Mutating a minibinder against a Pvc16 N-terminal domain-containing protein

The target is a Pvc16 N-terminal domain-containing protein from Actinomycetes.

Target sequence: MSNALAIATVTQALAMQIERNLPPEIDFAVNVQTRRPHTEPPSEPSVTVFCYQVTPNAALRNADLPVRASDGTPIGRSAAALDLQYLISAYGEENELVGQRLIGSIVRTLHEQPLLPADVIEEAVRQPYLNGSDLAATPQRVRFSPTAMDIEETSKLWGMFHQTPYVLSAVYQASLVLIEGRETPPRRPPVREPSIRVTVRD

Starting binder sequence: DNTLKEFLEDSDKEWKAEFERRVEEASSEKEFEKYFILNYIAYQTKRYVKSLGGPKWVTVEYVLFGEPHTVDALVQ

Folding the sequences together gives this model.
């Protein structure tokens, strides 16, 4: 489905989707960056979009990928099915509630358009460092959903960052990214039934 | 539910449009995952049939959310 640049492409596209949807509620310039949270307060209103974890997709974790013919022969290349975890942090003047205003815009954007738009993916692949990404050319889609984290989970997440102060943030999961391997898996002896089997009939 | 059969029997253009419609209308993460998985199965199956010089009648067996499914389709 997608090559190895898919994770980076989703991250870039998410940042662009956030940035382009800031108007009209956010009428000041905002620096939207694909980076870890700031260790020092930025001088300008800012949003950081950080993929902090890549996890196997639970619905596909136990599936035998690739799809197989009835004799166990792999039909295609193996694939990793992944979910992406995003920490989205907002920075700005506290006495003007800039952080809360930015988070409100982000939450509204992802609530109204949980499915990452195809046109923002197309724009993302125009970045020179994403040259060769095939995500825009595949029929796969990516959906964002909010992640509920309690204070202990939030503390553990922020504890991963060395000397990085907590700031108001939102956590989202992106489902699903398929990254194909470059090689077809070896044919296996027929010991188990495949999870997905295609039988050609006469 | 005829979703995978429809994907398999559709032309590539029709299949892409139907997948897009289904994921746009999905009301939950689980419903999105369903359409994503069926699209993956359809993609791989269509490539396989094409490699065999299609069209072919196929039976596709899969497990989705713990439930077995079987679909018969004529794949172009």
């Amino acid at each position: 489905m997608s090559n190895a640049l898919a994770i980076a492409t989703v991250t870039q596209a998410l940042a662009m989707q956030i940035e382009r949807n800031l108007p009209p509620e956010i009428d000041f310039a905002v620096n939207v960056q694909t980076r870890r949270p700031h260790t020092e307060p930025p001088s300008e209103p800012s949003v950081t979009v950080f993929c902090y974890q890549v996890t196997p997709n639970a619905a596909l974790r136990n599936a035998d990928l690739p799809v197989r013919a009835s004799d166990g022969t792999p039909i295609g290349r193996s694939a990793a099915a992944l979910d992406l975890q995003y920490l989205i942090s907002a920075y700005g003047e506290e006495n003007e509630l800039v952080g809360q205003r930015l988070i409100g815009s982000i939450v509204r954007t992802l609530h109204e358009q949980p499915l990452l738009p195809a046109d923002v993916i197309e724009e993302a692949v125009r970045q020179p460092y994403l040259n060769g990404s095939d995500l825009a050319a595949t029929p796969q889609r990516v959906r964002f959903s909010p992640t509920a984290m309690d204070i202990e989970e939030t503390s553990k997440l922020w504890g991963m960052f060395h000397q990085t102060p907590y700031v108001l943030s939102a956590v989202y999961q992106a489902s699903l990214v398929l990254i194909e391997g470059r090689e077809t898996p070896p044919r296996r002896p027929p010991v188990r039934e495949p999870s997905i089997r295609v039988t050609v009939r006469d | 539910d005829n979703t995978l059969k429809e994907f398999l029997e559709d032309s590539d253009k029709e299949w892409k449009a139907e997948f897009e419609r289904r994921v746009e209308e999905a009301s939950s993460e689980k419903e999105f995952e369903k359409y994503f998985i069926l699209n993956y199965i359809a993609y791989q199956t269509k490539r396989y049939v094409k490699s065999l010089g299609g069209p072919k009648w196929v039976t596709v067996e899969y497990v989705l959310f713990g439930e077995p499914h079987t679909v018969d389709a004529l794949v172009q």

Every structure and binding outcome described here is computed rather than measured.

The first mutant changes the binder's Gln44 to His and Glu61 to Asn, and is predicted to be strongly deleterious. In the starting design, Gln44 rests against the target's Val67, and Glu61 forms a backbone hydrogen bond with the target's Arg197. The mutant cannot be placed reliably on the target, so its contacts offer no explanation. The starting sequence remains the working design.

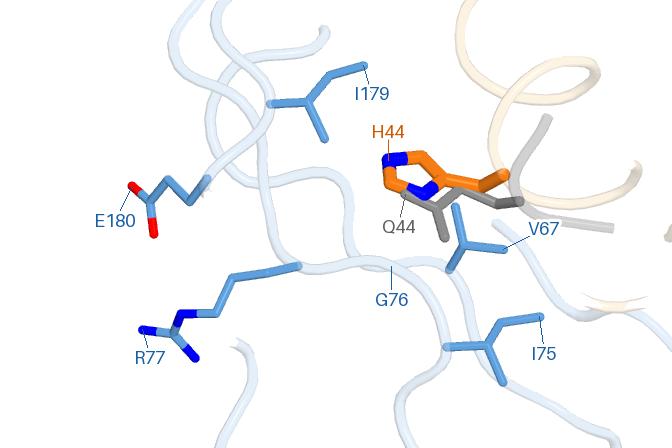
Gln44 to His, with the old side chain gray, the new one orange, and target residues including Val67, Ile75 and Arg77 blue. Dashes in these pictures mark polar contacts in a single prediction; the text follows the consensus of the predictions, so the two can differ.

Glu20 to His with Phe32 to Ile is also predicted to be strongly deleterious. Glu20 makes a salt bridge with the target's Arg141, while Phe32 lies against the target's Leu115, Arg141, Val142, Arg143 and Ser175. No dependable complex emerges, but losing a charge pair and a broad aromatic surface could both be costly.

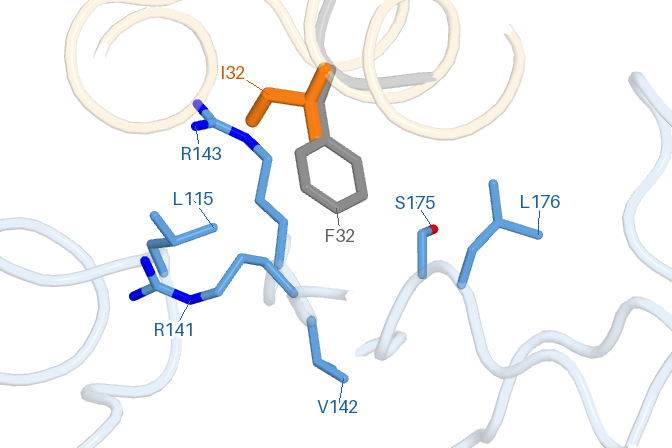
Phe32 to Ile, laid onto the earlier pose, near target Leu115, Arg141, Val142 and Arg143.

Combining Glu20 to Tyr, Glu29 to Leu and Tyr40 to Ile is predicted to be highly deleterious. Tyrosine cannot keep Glu20's salt bridge, nor can leucine replace Glu29's hydrogen bonds to the target's Gln173 and Ser175. Isoleucine may be too short to cover the target's Met1, Leu65, Val67 and Leu178 as Tyr40 does. These are inferences, since the mutant's placement is uncertain.

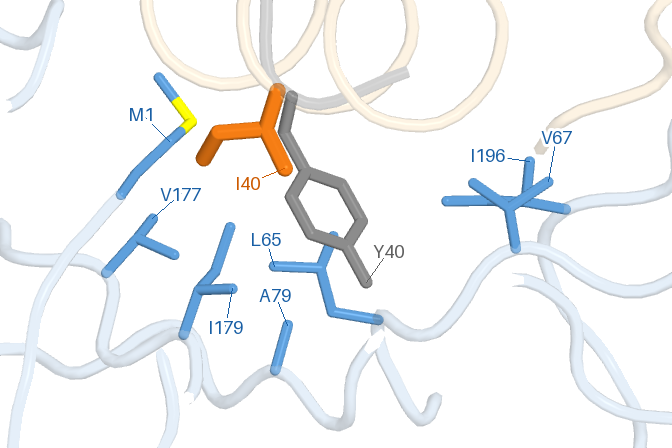
Tyr40 to Ile among target residues including Met1, Leu65 and Val67.

Phe19 to Glu, Val23 to Ala and Asn39 to Trp together are predicted to be strongly deleterious. Phe19 leans on the target's Arg141, which glutamate hardly reaches despite its opposite charge. Ala23 still meets the target's Leu115, and Trp39 gains packing against the target's Met1 and Pro139, but the binder's Tyr40 loses the target's Val67. The added packing apparently fails to offset the losses.

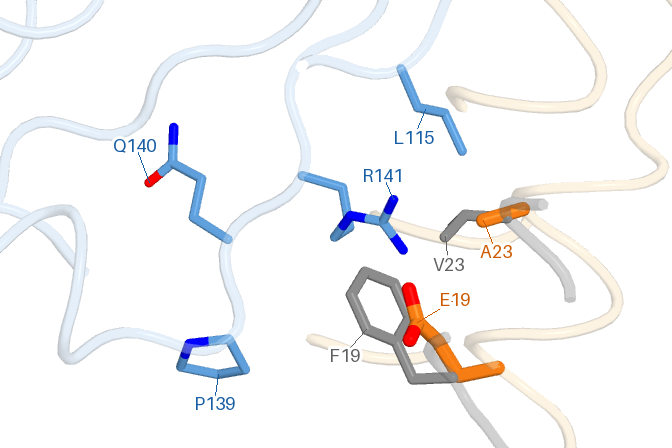
Val23 to Ala and Phe19 to Glu beside target Leu115, Pro139, Gln140 and Arg141.

Phe19 to Trp and Phe36 to Gln together are predicted to be beneficial. The larger ring at 19 extends from the target's Arg141 across Pro139 and Gln140. Phe36 lay against the target's Gln140, Leu176 and Leu178; glutamine gives up Leu178 but hydrogen-bonds to the target backbone at Arg141 and Leu176. Even a leucine-lined patch can offer polar backbone groups, which an amide can satisfy and a phenyl ring cannot. Either mutation may supply the gain, which comes despite the loss of Glu20's salt bridge. Both enter the working design.

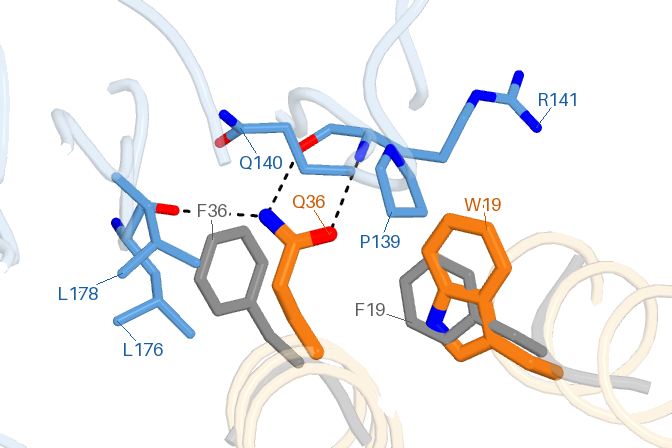
Phe36 to Gln and Phe19 to Trp with target Pro139, Gln140, Arg141, Leu176 and Leu178.

A mutant carrying Glu33 to His, Glu61 to Pro and Leu64 to Ile is predicted to be severely deleterious. His33 keeps glutamate's hydrogen bond to the target's Asn57, and position 64 has no persistent contact before or after. Pro61 loses the backbone bond to the target's Arg197. Proline lacks an amide hydrogen, making disrupted strand pairing a likely cause.

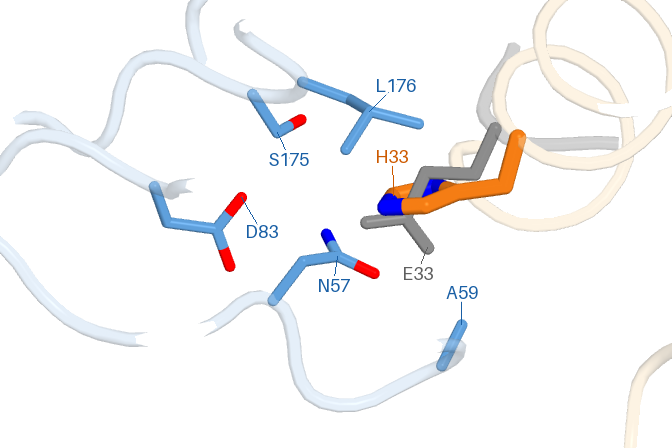
Glu33 to His near target Asn57, Asp83, Ser175 and Leu176.

The set of Glu29 to Gln, Glu33 to Gln and Tyr62 to Trp is predicted to be beneficial. Position 29 trades a hydrogen bond to the target's Gln173 for bonds to its Arg143, Ser145 and Ser175, including the Arg143 backbone. Unlike glutamate, glutamine can donate as well as accept hydrogen bonds. Nearby, the binder's Ala26 and Ser28 now bond to Arg143 through their backbones. Gln33 retains the bond to the target's Asn57 while removing a negative charge near the target's Asp83, probably easing repulsion. Trp62 covers the target's Ile196, as tyrosine did. The contributions cannot be separated, and all three mutations join the working design.

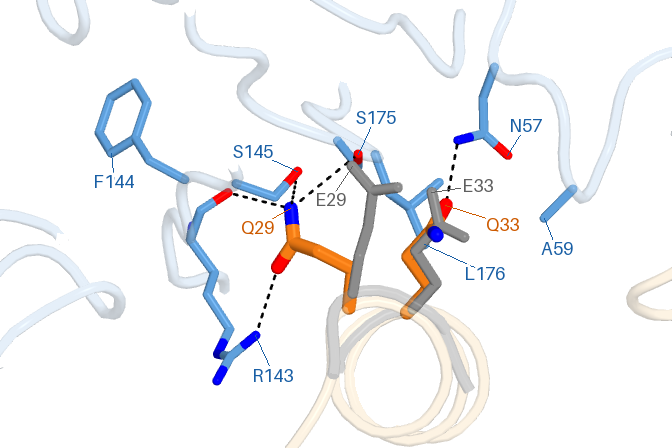
Glu29 to Gln and Glu33 to Gln with target Asn57, Arg143, Ser145 and Ser175.

For Trp19 to Met, Phe32 to Trp and Gln33 to Leu, the predicted effect is strongly deleterious. Met19 only grazes the target's Pro139, and Leu33 loses the hydrogen bond to the target's Asn57. Trp32 leaves the target's Arg141 and reaches its Ser175 and Leu176, while the binder's Ala26 and Ser28 lose their bonds to the target's Arg143. The bulkier ring may disturb that network.

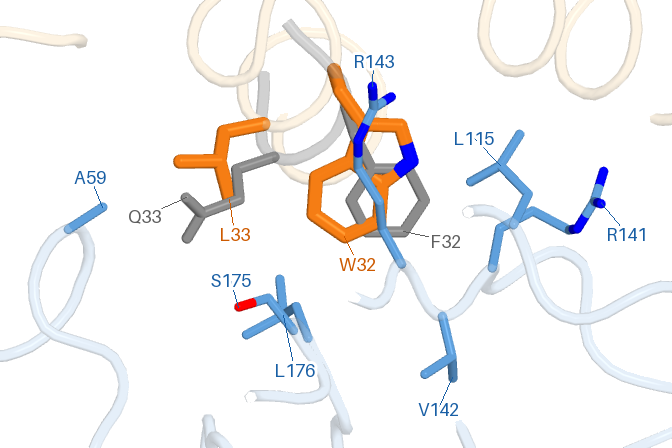
Phe32 to Trp and Gln33 to Leu near target Leu115, Arg143, Ser175 and Leu176.

Pairing Trp19 to Tyr with Gln29 to Asn is predicted to be highly deleterious. Tyr19 makes little contact with the target's Pro139 to Arg141 stretch, which tryptophan covered. Asn29 loses glutamine's hydrogen bonds to the target's Arg143, Ser145 and Ser175. Both replacements are chemically similar but smaller, suggesting that reach matters.

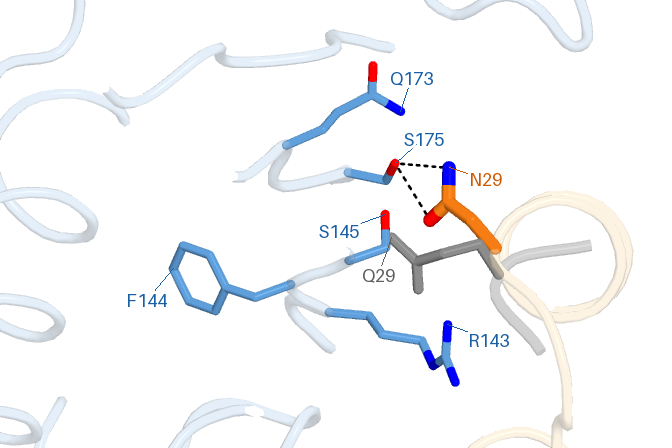
Gln29 to Asn beside target Arg143, Ser145, Gln173 and Ser175.

Trp19 to Phe, Tyr48 to Leu and Trp62 to Tyr are jointly predicted to be deleterious. Phe19 retains the target's Gln140 and Arg141 but loses Pro139. Leu48 keeps the target's Ile75 and Val198 and exchanges Ala69 for Val200, while Tyr62 still meets the target's Ile196. Much of the packing survives, perhaps explaining a smaller setback than the previous one.

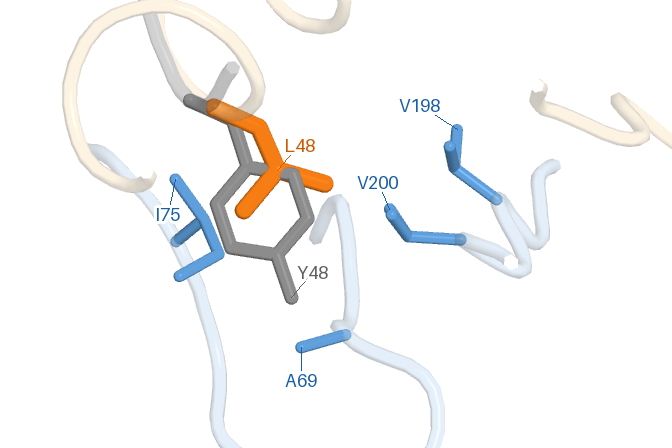
Tyr48 to Leu among target Ala69, Ile75, Val198 and Val200.

Ile37 to Val with Trp62 to His is likewise predicted to be deleterious. Val37 keeps the target's Leu60 and adds Leu176, and His62 stays on the target's Ile196, though the binder's Gln44 loses the target's Ile75. The contacts do not clearly explain the result; the smaller side chains may bury less nonpolar surface.

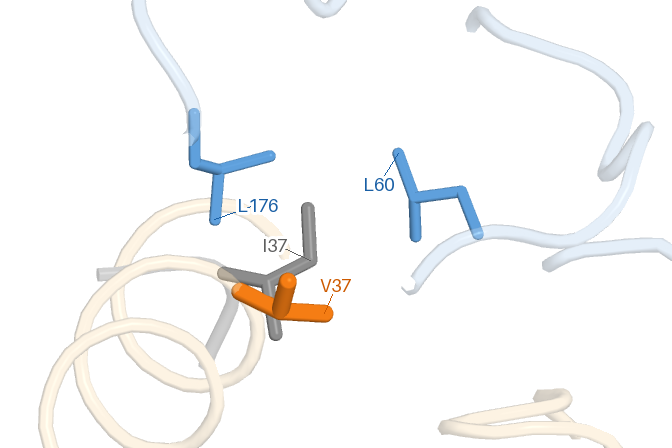
Ile37 to Val with target Leu60 and Leu176.

Changing Val23 to Leu, Ala26 to Leu and Tyr40 to Trp is predicted to be strongly deleterious. Leu23 keeps the target's Arg141 but loses Leu115, and Leu26 no longer bonds through its backbone to the target's Arg143. Trp40 exchanges the target's Leu65 for Ala79. Each side chain grows, and the extra bulk seems to displace existing contacts.

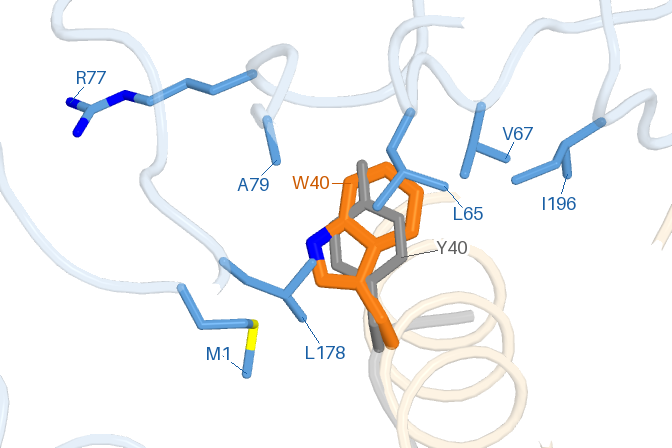
Tyr40 to Trp near target Met1, Leu65, Ala79 and Leu178.

With Gln33 to Arg, Val60 to Ser and Leu64 to Ser, the mutant is predicted to be severely deleterious. Arg33 gives up the target's Asn57 for a salt bridge with its Asp83 and a hydrogen bond to its Ser175. The serines lose the packing of Val60 on the target's Val198 and of Leu64 on the target's Ala59. Serine also favors strands less than valine does, so these losses may outweigh the new charge pair.

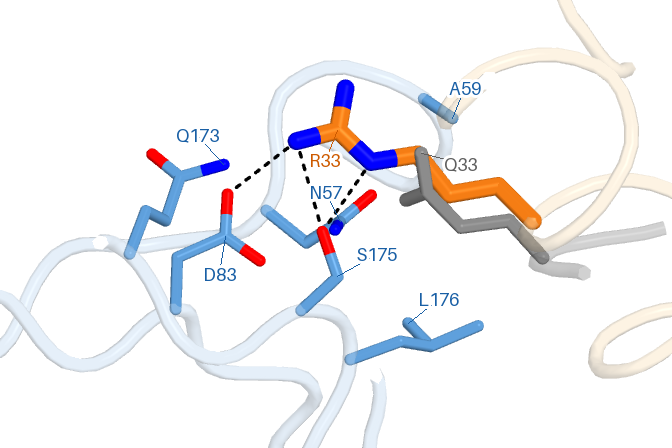
Gln33 to Arg beside target Asn57, Asp83, Ser175 and Leu176.

Lys56 to Glu, Val58 to Lys and Val63 to Phe are together predicted to be strongly deleterious. Position 56 loses the target's Val200, and position 58 leaves the target's Val198 and Val200. The binder shifts, with Phe63 touching the target's Pro66 where valine paired with the backbone of its Ser195. A charged lysine probably suits the nonpolar face of this target strand poorly.

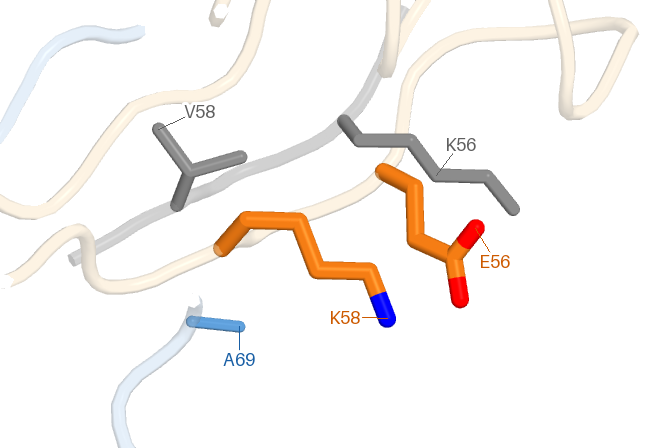
Val58 to Lys and Lys56 to Glu with target Ala69, the old binder laid onto the new pose.

Ala26 to Ile plus Phe32 to Glu is predicted to be highly deleterious. Ala26 bonds through its backbone to the target's Arg143, and Phe32 covers the target's Leu115 and Arg141 to Arg143. The mutant has no reliable placement. Although the arginines might attract glutamate, their aliphatic stems, together with Leu115 and Val142, plausibly prefer a ring.

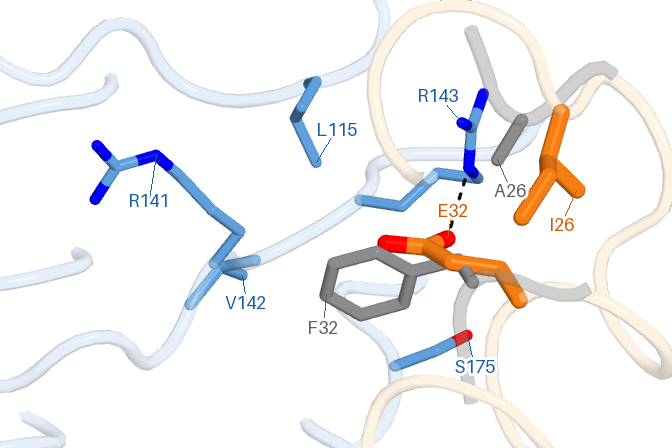
Phe32 to Glu and Ala26 to Ile near target Leu115, Arg141, Val142 and Arg143.

The best design overall carries Phe19 to Trp, Glu29 to Gln, Glu33 to Gln, Phe36 to Gln and Tyr62 to Trp. Relative to the start, this combination is predicted to be strongly beneficial, and its interface is modelled with confidence.

Final sequence: DNTLKEFLEDSDKEWKAEWERRVEEASSQKEFQKYQILNYIAYQTKRYVKSLGGPKWVTVEWVLFGEPHTVDALVQ

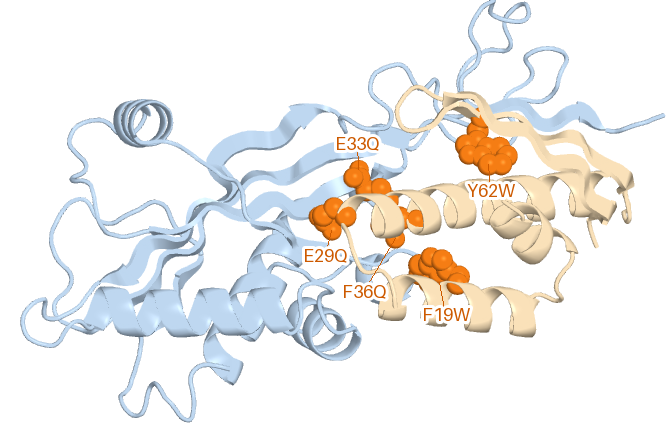
The final complex, with the target pale blue, the binder pale orange, and side chains that differ from the start as orange spheres.

The predictions favor a binder whose strand, from position 57 to 63, pairs with the target backbone from Ser195 to Arg201. Nonpolar side chains back this pairing: the binder's Val58, Val60 and Trp62 cover the target's Ile196, Val198 and Val200. Along the binder's helices, Trp19 provides a broad ring over the target's Pro139 to Arg141, Phe32 fits beside the target's Leu115, and Val23, Ile37, Tyr40 and Tyr48 supply further packing.

The favored polar contacts come from glutamines: binder position 29 for the target's Arg143, Ser145 and Ser175, position 33 for its Asn57, and position 36 for its backbone at Arg141 and Leu176. The predictions disfavor proline in the pairing strand, serine or charge on that strand's nonpolar face, smaller side chains at 19 and 29, extra bulk at 26, and the replacements tried for Phe32 and Tyr40. Because every mutant combines mutations, each single-position preference remains an inference.